The starting design is an antibody Fv directed at a DUF4377 domain-containing protein from Bacteroidota.

Target sequence: MKSINKRFYFAFVCALLFVVTSCESEDTDILFSDLEVFVSGTLSGNPRSDLKVAIYETEEDAINEVNALTFPQFTDSAGYAFFQDLEPGFRYWVRVDTTLIHNINETEQLDEGFNEISMTIL

Starting design: VH: QVHLEESGGGLVKPGGSLRLSCVASGFKFLMYEMSWIRQAPGKGLEWLSYIFSRVKYTSNADSMKGRFTISRDNARSSLYLQVHSLRVEDTAVYYCARYPKRYRRHGLQLDHWGQGTLVTVSS VL: QSALTQPPSASGTPGQRVTISCSGSSSNIGFFFVHWYQQLPGTAPKLLIYSNNRRQSGVPDRFSGSRSGTSASLAISGLRSEDEADYYCAAPTGRRFQYVFGTGTKVTVL

Folding the sequences together gives this model.
């Protein structure tokens, strides 16, 4: 029968975690999520080009258009904007702007590698 | 731990060229975006340029258009700034600095800086 | 791009609170996170406050940051002689990958 002193076990685990975190000067790879955003016209259904797209941690920040997580991206001629090097395991708020209006959606929880979201805008 | 070391500064005449280097250690260089920043004597900080971790994109300050080229060699963990057509007003300490990985709530801060290398442009 | 505007100097006696303003626009402070850097005499800058109000590891809690609209503020409470340095705000700016520093504030401890 294995009997492990919980104090010893916790001390060992904490020491192991502390050693790992204090040695993190080496880049322990955090895998990346890439996010493709497709934007189409609500009425036309056609792709919309040259629209500003930005991502935010919270809905409030997206609504207020503050604290953008990275530089905005602009939709290409096919209606796509691309965000690289996002942290996987989180949902992001995506805002699309025209001159007069905007739309805001939340992504699914991003997986490592390729992710996508489709949005419309008037 | 994380360390950035600039080199390649020195005295140069107006119209000359220099190649500044920044050698990185203590982190996986290829995974990080980088910038060059300069500071003229007695003046403030001036951002010069930005390079993506994957080397595809660069950006320069508008004032540096056509005279400064940022590049990187990920195999050598090195960042470069090629400076051409140097002018007396380019006299400054030149710093390399690192952006962190883009986690939520990080927001593009320059979390580690080198010690700087002095460029003096004088006739 | 225009620098963010800071007062050229600020001063206080030990124990006082000093605040440093940083004024920008909707294309920088009004859109992106704001960061603060400390530069001790004769040294390279180092990160002090990031993402508006977060302290970098090792920064005392007497340093605090805030952002409102297109302006940001750094506060030093309980001013100490070792706080005598130059302080710079910074933010990304515009549509392209551009970055802008403030004009800098020299803090003097009287």
């Amino acid at each position: 029968m294995k009997s492990i002193n919980k104090r010893f076990y916790f001390a060992f685990v904490c020491a192991l975690l502390f050693v790992v975190t204090s040695c993190e000067s080496e880049d322990t790879d955090i895998l990346f999520s890439d996010l493709e955003v497709f934007v189409s016209g609500t009425l036309s259904g056609n792709p919309r080009s040259d629209l500003k797209v930005a991502i935010y941690e919270t809905e409030e920040d997206a609504i207020n258009e503050v604290n953008a997580l990275t530089f905005p991206q602009f939709t290409d001629s096919a209606g796509y904007a691309f965000f690289q090097d996002l942290e996987p395991g989180f949902r992001y708020w995506v805002r699309v702007d025209t001159t007069l209006i905007h739309n805001i959606n939340e992504t699914e929880q991003l997986d490592e590698g390729f992710n996508e979201i489709s949005m419309t805008i008037l | 731990q994380v360390h950035l070391e600039e080199s390649g500064g020195g005295l140069v005449k107006p119209g000359g060229s220099l190649r500044l280097s920044c050698v990185a250690s203590g982190f996986k260089f290829l995974m990080y975006e980088m910038s060059w920043i300069r500071q003229a004597p007695g003046k403030g900080l001036e951002w010069l340029s930005y390079i993506f971790s994957r080397v595809k994109y660069t950006s320069n300050a508008d004032s540096m258009k056509g005279r400064f080229t940022i590049s990187r060699d990920n195999a050598r963990s090195s960042l470069y700034l090629q400076v051409h057509s140097l002018r007396v007003e380019d006299t400054a300490v030149y710093y390399c600095a690192r952006y962190p990985k883009r986690y939520r709530r990080h927001g593009l801060q320059l979390d580690h800086w080198g010690q700087g290398t002095l460029v003096t442009v004088s006739s | 791009q225009s620098a963010l505007t800071q007062p050229p100097s600020a001063s206080g006696t030990p124990g006082q609170r000093v605040t440093i303003s940083c004024s920008g626009s909707s294309s920088n402070i009004g859109f992106f996170f704001v960061h603060w850097y400390q530069q001790l005499p004769g040294t390279a800058p180092k990160l002090l406050i990031y993402s508006n109000n977060r302290r970098q590891s090792g920064v005392p809690d007497r340093f605090s940051g805030s952002r409102s609209g297109t302006s940001a503020s750094l506060a030093i409470s309980g001013l100490r002689s070792e706080d005598e340095a130059d302080y710079y705000c910074a933010a990304p700016t515009g549509r392209r990958f551009q970055y802008v520093f403030g004009t800098g504030t020299k803090v003097t401890v009287l």

All structures and outcomes here are computed predictions, and none comes from an experiment. Binder residues carry H: or L: for the heavy or light chain, target residues have no prefix, and numbering is sequential along each chain.

The heavy chain meets acidic residues, with salt bridges from H:R54 to D85 and from H:R104 and H:R105 to E57. The light chain covers the loop from E65 to P72, where L:F31 forms backbone hydrogen bonds with N67 and A68. Both chains gather around F71, through H:L108, L:F32, L:P92 and L:F97. Each step is compared with the parent, the best design so far.

## Step 1: H:R54N

This CDR-H2 substitution replaces an arginine that forms a salt bridge with D85. Predicted affinity is essentially unchanged, and the parent stays. The asparagine only grazes Q84, which suggests that the bridge contributes little in this design.

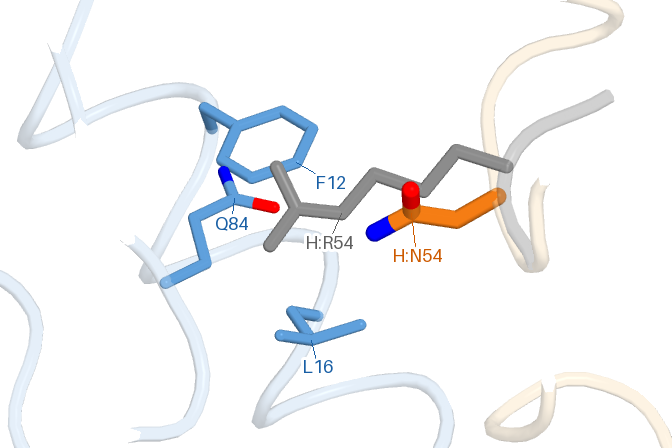
H:R54N near F12, L16 and Q84, with the old side chain in gray, the new one in orange and target residues in blue. In every panel, a dashed line is a polar contact in that particular model; some don't hold up in repeat predictions, and the text doesn't count them.

## Step 2: H:K28Y, H:R104L, L:F33K

In the parent, H:K28 rests against D27 and L:F33 against N67, while H:R104 in CDR-H3 pairs with E57, contacts F90 and hydrogen-bonds to E87. The variant ranks far worse and is dropped. It has no reliable modelled pose. Losing a positive charge beside acidic residues is a plausible cause, but the substitutions cannot be separated.

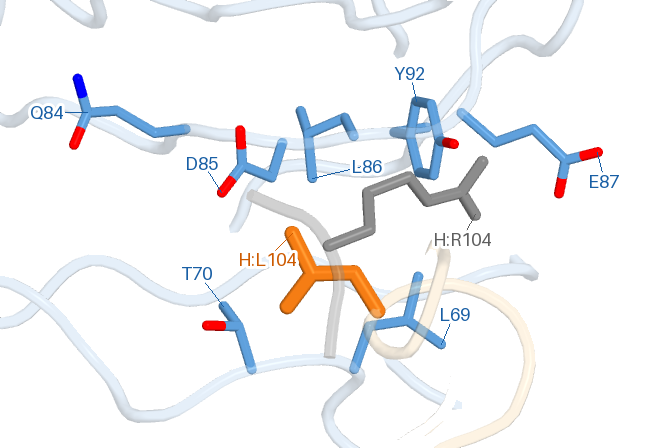
H:R104L with target residues including L69, E87 and Y92.

## Step 3: H:G107S, L:F31L, L:R96S

L:F31 in CDR-L1 lies against K52, E65, A68 and P72, whereas L:R96 only brushes F71 and H:G107 has no steady contact. Predicted affinity falls sharply, so the parent is retained. No dependable pose emerges. The phenylalanine has the most contacts to lose, though replacing the glycine could also disturb CDR-H3.

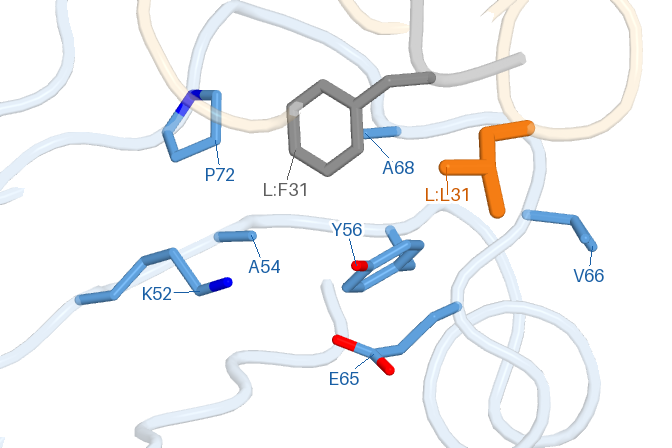
L:F31L with target residues including K52, E65, A68 and P72.

## Step 4: H:R102P

Proline replaces a CDR-H3 arginine that skims L69, T70, Q84, D85 and E87. The design ranks far better and becomes the parent. H:P102 sits against F32 and E87, H:K101 now contacts D85, and H:Y103 gains contact with T70 and a backbone hydrogen bond with D85. Some contacts go, including the packing of H:R105 against E57. Proline restricts the backbone, and probably holds the loop in a shape that fits along D85 to E87.

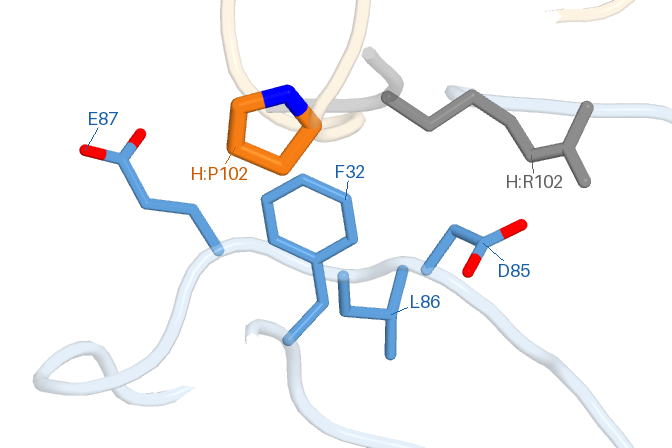
H:R102P beside F32, D85, L86 and E87.

## Step 5: H:P102F, H:R104D, L:R95K

H:P102 touches F32 and E87, H:R104 lies against E57, E87, F90 and Y92, and L:R95 rests on F74. Together these substitutions are expected to hurt badly, and none is kept. The pose is too uncertain to read. Aspartate could be repelled by E57 and E87, and phenylalanine removes the proline's constraint, so either may contribute.

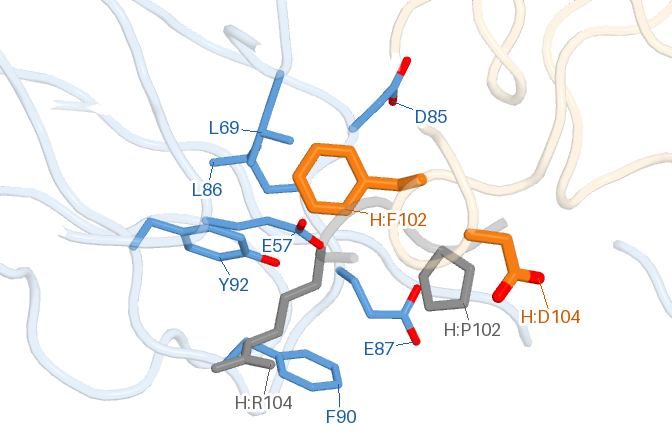
H:P102F and H:R104D with target residues including E57, E87 and F90.

## Step 6: H:R54N, H:Y57R, L:F33A

Here H:R54 bridges to D34 and D85, L:F33 covers N67 and L69, and H:Y57 makes no lasting contact. The combination ranks far worse, leaving the parent in place. H:N54 hydrogen-bonds to Q84, H:R57 finds no steady partner, and L:A33 hardly reaches N67. Since H:R54N was neutral alone, suspicion falls on the lost L:F33 ring, although that earlier result came from a different parent and H:Y57R is not excluded.

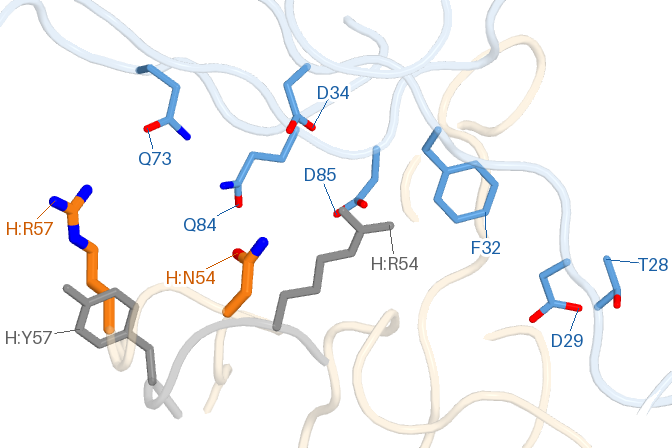
H:R54N and H:Y57R with target residues including D34, Q84 and D85.

## Step 7: H:V55T, H:R104N, L:G30H

H:V55 grazes Q84, L:G30 grazes E65 and V66, and H:R104 holds its salt bridge with E57 beside F90 and Y92. Predicted affinity falls steeply and the set is discarded. H:N104 hydrogen-bonds to Y92 and the E87 backbone, L:H30 contacts V66, and H:T55 has no steady contact. The E57 bridge is gone, as is the backbone bond between H:Y103 and E87. The new neutral contacts may be poor compensation for those losses.

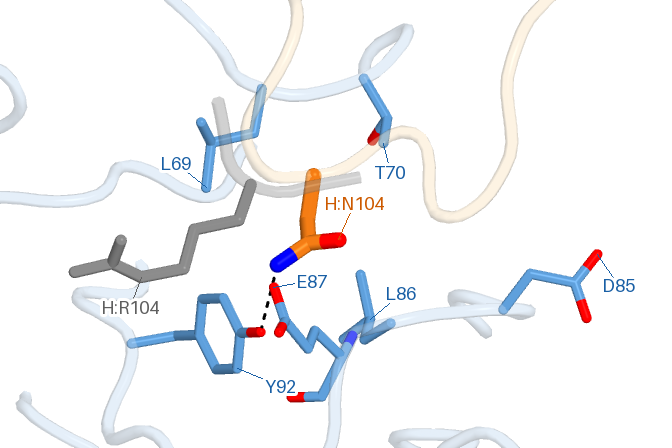
H:R104N with target residues including L69, L86, E87 and Y92.

## Step 8: L:F31I

Isoleucine replaces the ring lying among K52, E65, A68 and P72. This single change ranks far worse and is not kept. No pose can be assigned with confidence. Isoleucine branches next to the backbone, so it may both fit the site poorly and strain the backbone bonds with N67 and A68.

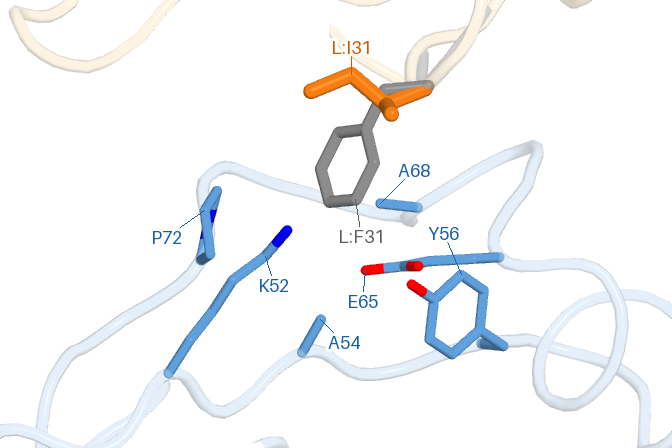
L:F31I laid onto the parent's pose, near K52, E65, A68 and P72.

## Step 9: H:K101R

This CDR-H3 lysine lies against F32 and forms a salt bridge with D85. Arginine is expected to hurt, so lysine stays. H:R101 keeps the same contacts, but H:R54 loses its bridge to D34. The bulkier charged group may disturb the arrangement around D85, though the contacts give no firm explanation.

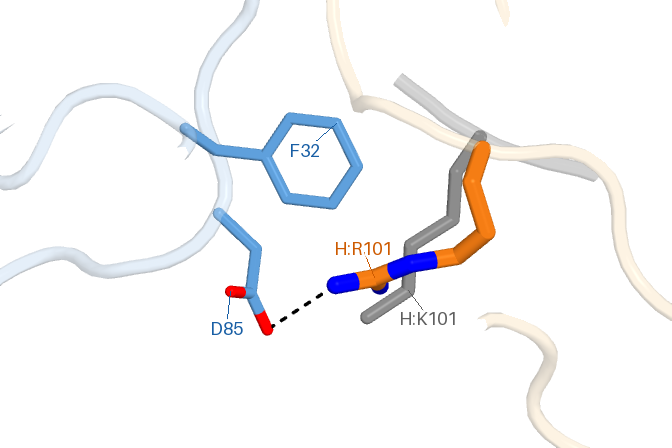
H:K101R beside F32 and D85.

## Step 10: H:R104A, L:F32S, L:R96V

H:R104 spans E57, E87, F90 and Y92, L:F32 touches F71 and P72, and L:R96 has only a glancing contact with F71. The result is a large fall in predicted affinity, and the parent stands. There is no trustworthy pose. Shortening both H:R104 and L:F32 probably strips contacts from separate patches, with neither loss isolated.

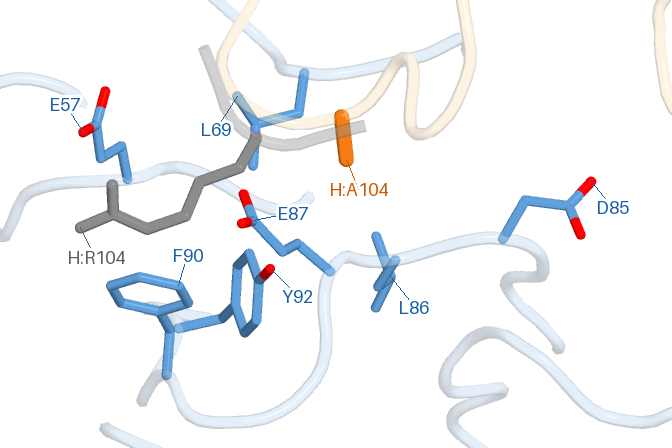
H:R104A laid onto the parent's pose, near E57, E87, F90 and Y92.

## Step 11: H:F52W

Tryptophan replaces a CDR-H2 phenylalanine with no steady target contact. The variant ranks about level with the parent and is not adopted. The larger ring just reaches Q84, apparently too lightly to matter.

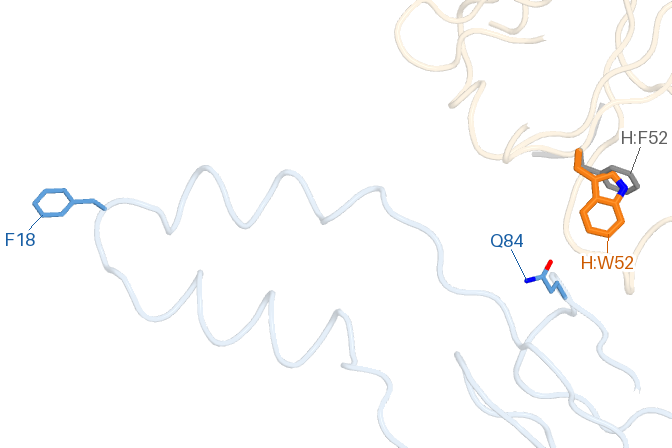
H:F52W with F18 and Q84.

## Step 12: H:L30S, H:F52Q, H:Y57L

None of these residues, in CDR-H1 and CDR-H2, touches the target consistently. Predicted affinity rises, and all three substitutions enter the parent. Their new side chains make no steady contact either, so the interface does not explain the gain. An indirect effect on loop shape is possible, but no single change can be credited.

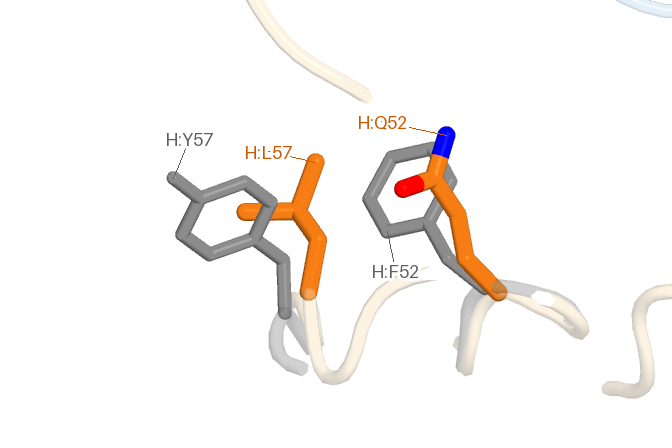
H:Y57L and H:F52Q, with no target residue close enough to draw.

## Step 13: H:R54G, L:F31S, L:R95T

H:R54 engages D34, D85 and Q84, L:F31 occupies its site by K52 and P72, and L:R95 lies on F74. Predicted affinity holds about steady, and the parent is unchanged. H:G54 has no steady contact. L:S31 loses the ring's packing but keeps the backbone bonds with N67 and A68, while L:T95 touches P72 and F74, and L:F32 gains A68. Small serine may leave the backbone pairing undisturbed, or the added contacts may offset the losses.

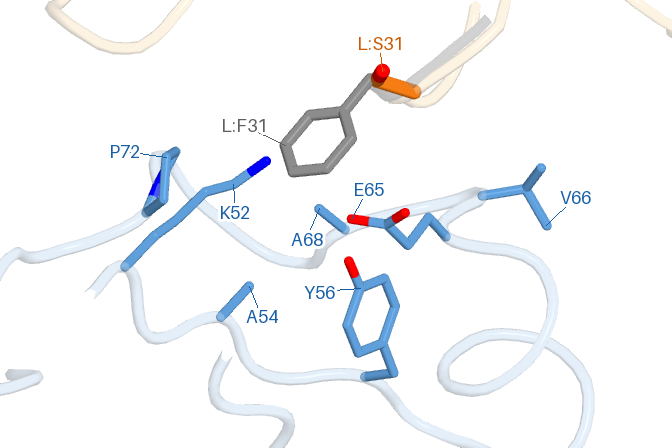
L:F31S with target residues including K52, E65, A68 and P72.

## Step 14: H:M31N, L:F33W, L:F97D

In the parent, H:M31 contacts F32, L:F33 covers N67 and L69, and L:F97 in CDR-L3 meets F71. The variant ranks far worse and is set aside. H:N31 loses its contact, while L:W33 keeps both partners and adds a hydrogen bond to N67. L:D97 still touches F71, but placing a carboxylate against a nonpolar ring is likely costly. The other substitutions may share the blame.

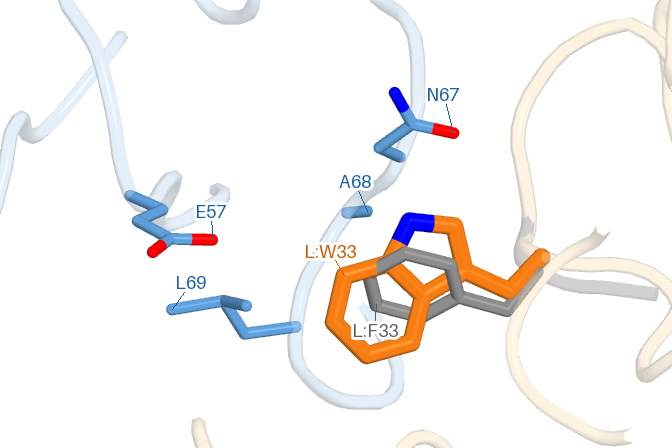
L:F33W beside E57, N67, A68 and L69.

## Step 15: L:F31V

Valine takes the place of the ring that contacts K52, E65, A68 and P72. It is expected to hurt greatly, and phenylalanine remains. The backbone bonds survive, but the side-chain packing disappears and the pose shifts, with H:K101 no longer packed against F32 and D85. Alongside isoleucine, this suggests that branching next to the backbone suits the site poorly. Ring loss alone is an incomplete explanation, since serine was tolerated in combination.

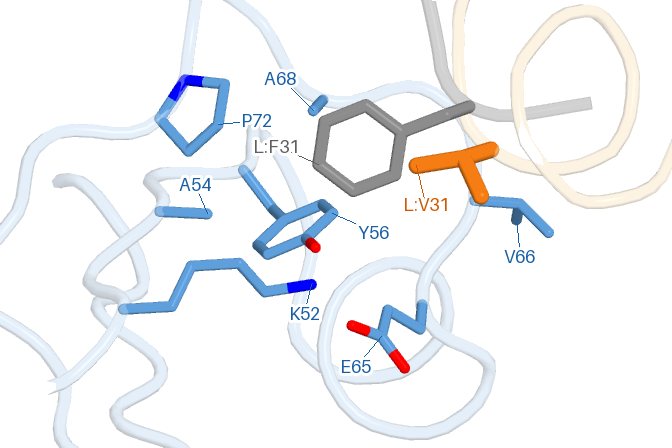
L:F31V with target residues including K52, E65, A68 and P72.

## Step 16: H:Y103L

This CDR-H3 tyrosine touches T70 and D85 and forms backbone hydrogen bonds with D85 and E87. With leucine the design ranks better and becomes the parent. H:L103 preserves those bonds and the T70 contact, and its side chain now meets L86 instead of D85. Elsewhere, H:K28 gains a salt bridge with D29. Leucine against leucine is plausibly a better match than a ring against aspartate.

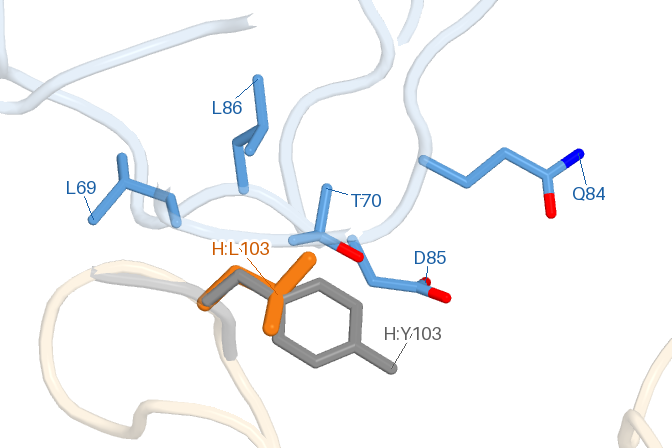
H:Y103L with target residues including T70, D85 and L86.

## Step 17: L:G30S

Serine replaces a CDR-L1 glycine that lightly touches E65 and V66. Predicted affinity falls, so glycine is kept. L:S30 merely brushes E65, V66 and N67, while framework residue L:R67 trades its V66 contact for a hydrogen bond to N67. These small changes do not clearly explain the result, but glycine may permit a backbone shape that the loop needs.

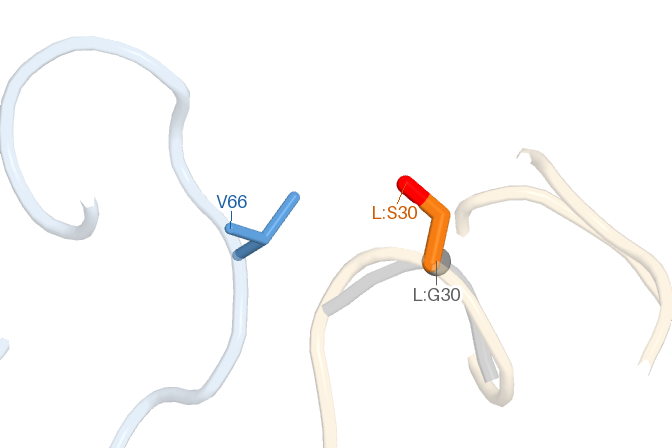
L:G30S beside V66.

## The resulting design

The best design is that of step 16, which ranks far better than the start and has a confidently predicted interface. It carries H:L30S, H:F52Q, H:Y57L, H:R102P and H:Y103L, with the light chain unchanged.

Final design: VH: QVHLEESGGGLVKPGGSLRLSCVASGFKFSMYEMSWIRQAPGKGLEWLSYIQSRVKLTSNADSMKGRFTISRDNARSSLYLQVHSLRVEDTAVYYCARYPKPLRRHGLQLDHWGQGTLVTVSS VL: QSALTQPPSASGTPGQRVTISCSGSSSNIGFFFVHWYQQLPGTAPKLLIYSNNRRQSGVPDRFSGSRSGTSASLAISGLRSEDEADYYCAAPTGRRFQYVFGTGTKVTVL

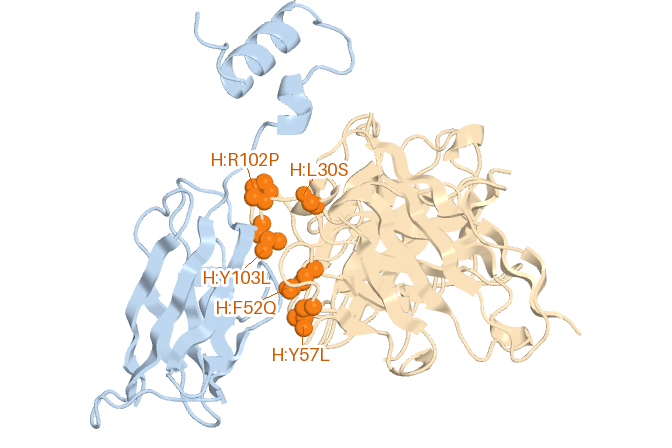
The whole final complex, with the target in pale blue, the binder in pale orange and side chains that differ from the start as orange spheres.

## What this target wants

The predictions favor a CDR-H3 that pairs its backbone with D85 and E87, with proline at H:102 against F32 and leucine at H:103 against T70 and L86. Positive charges flank this pair. Lysine is preferred to arginine at H:101, facing D85, and arginine at H:104 reaches E57 and E87. Every design lacking H:R104 ranks far worse, although each also carries other changes. The salt bridges of H:R54 appear more dispensable.

On the light chain, the predictions favor glycine at L:30 and phenylalanine at L:31, with backbone bonds to N67 and A68. Isoleucine and valine at L:31 are best avoided, and serine is shown to be tolerated only alongside other substitutions. Less direct evidence, from combined changes, supports keeping L:F33 over N67 and L69, keeping L:F32 and L:F97 around F71, and avoiding acidic side chains against F71 or beside E57 and E87.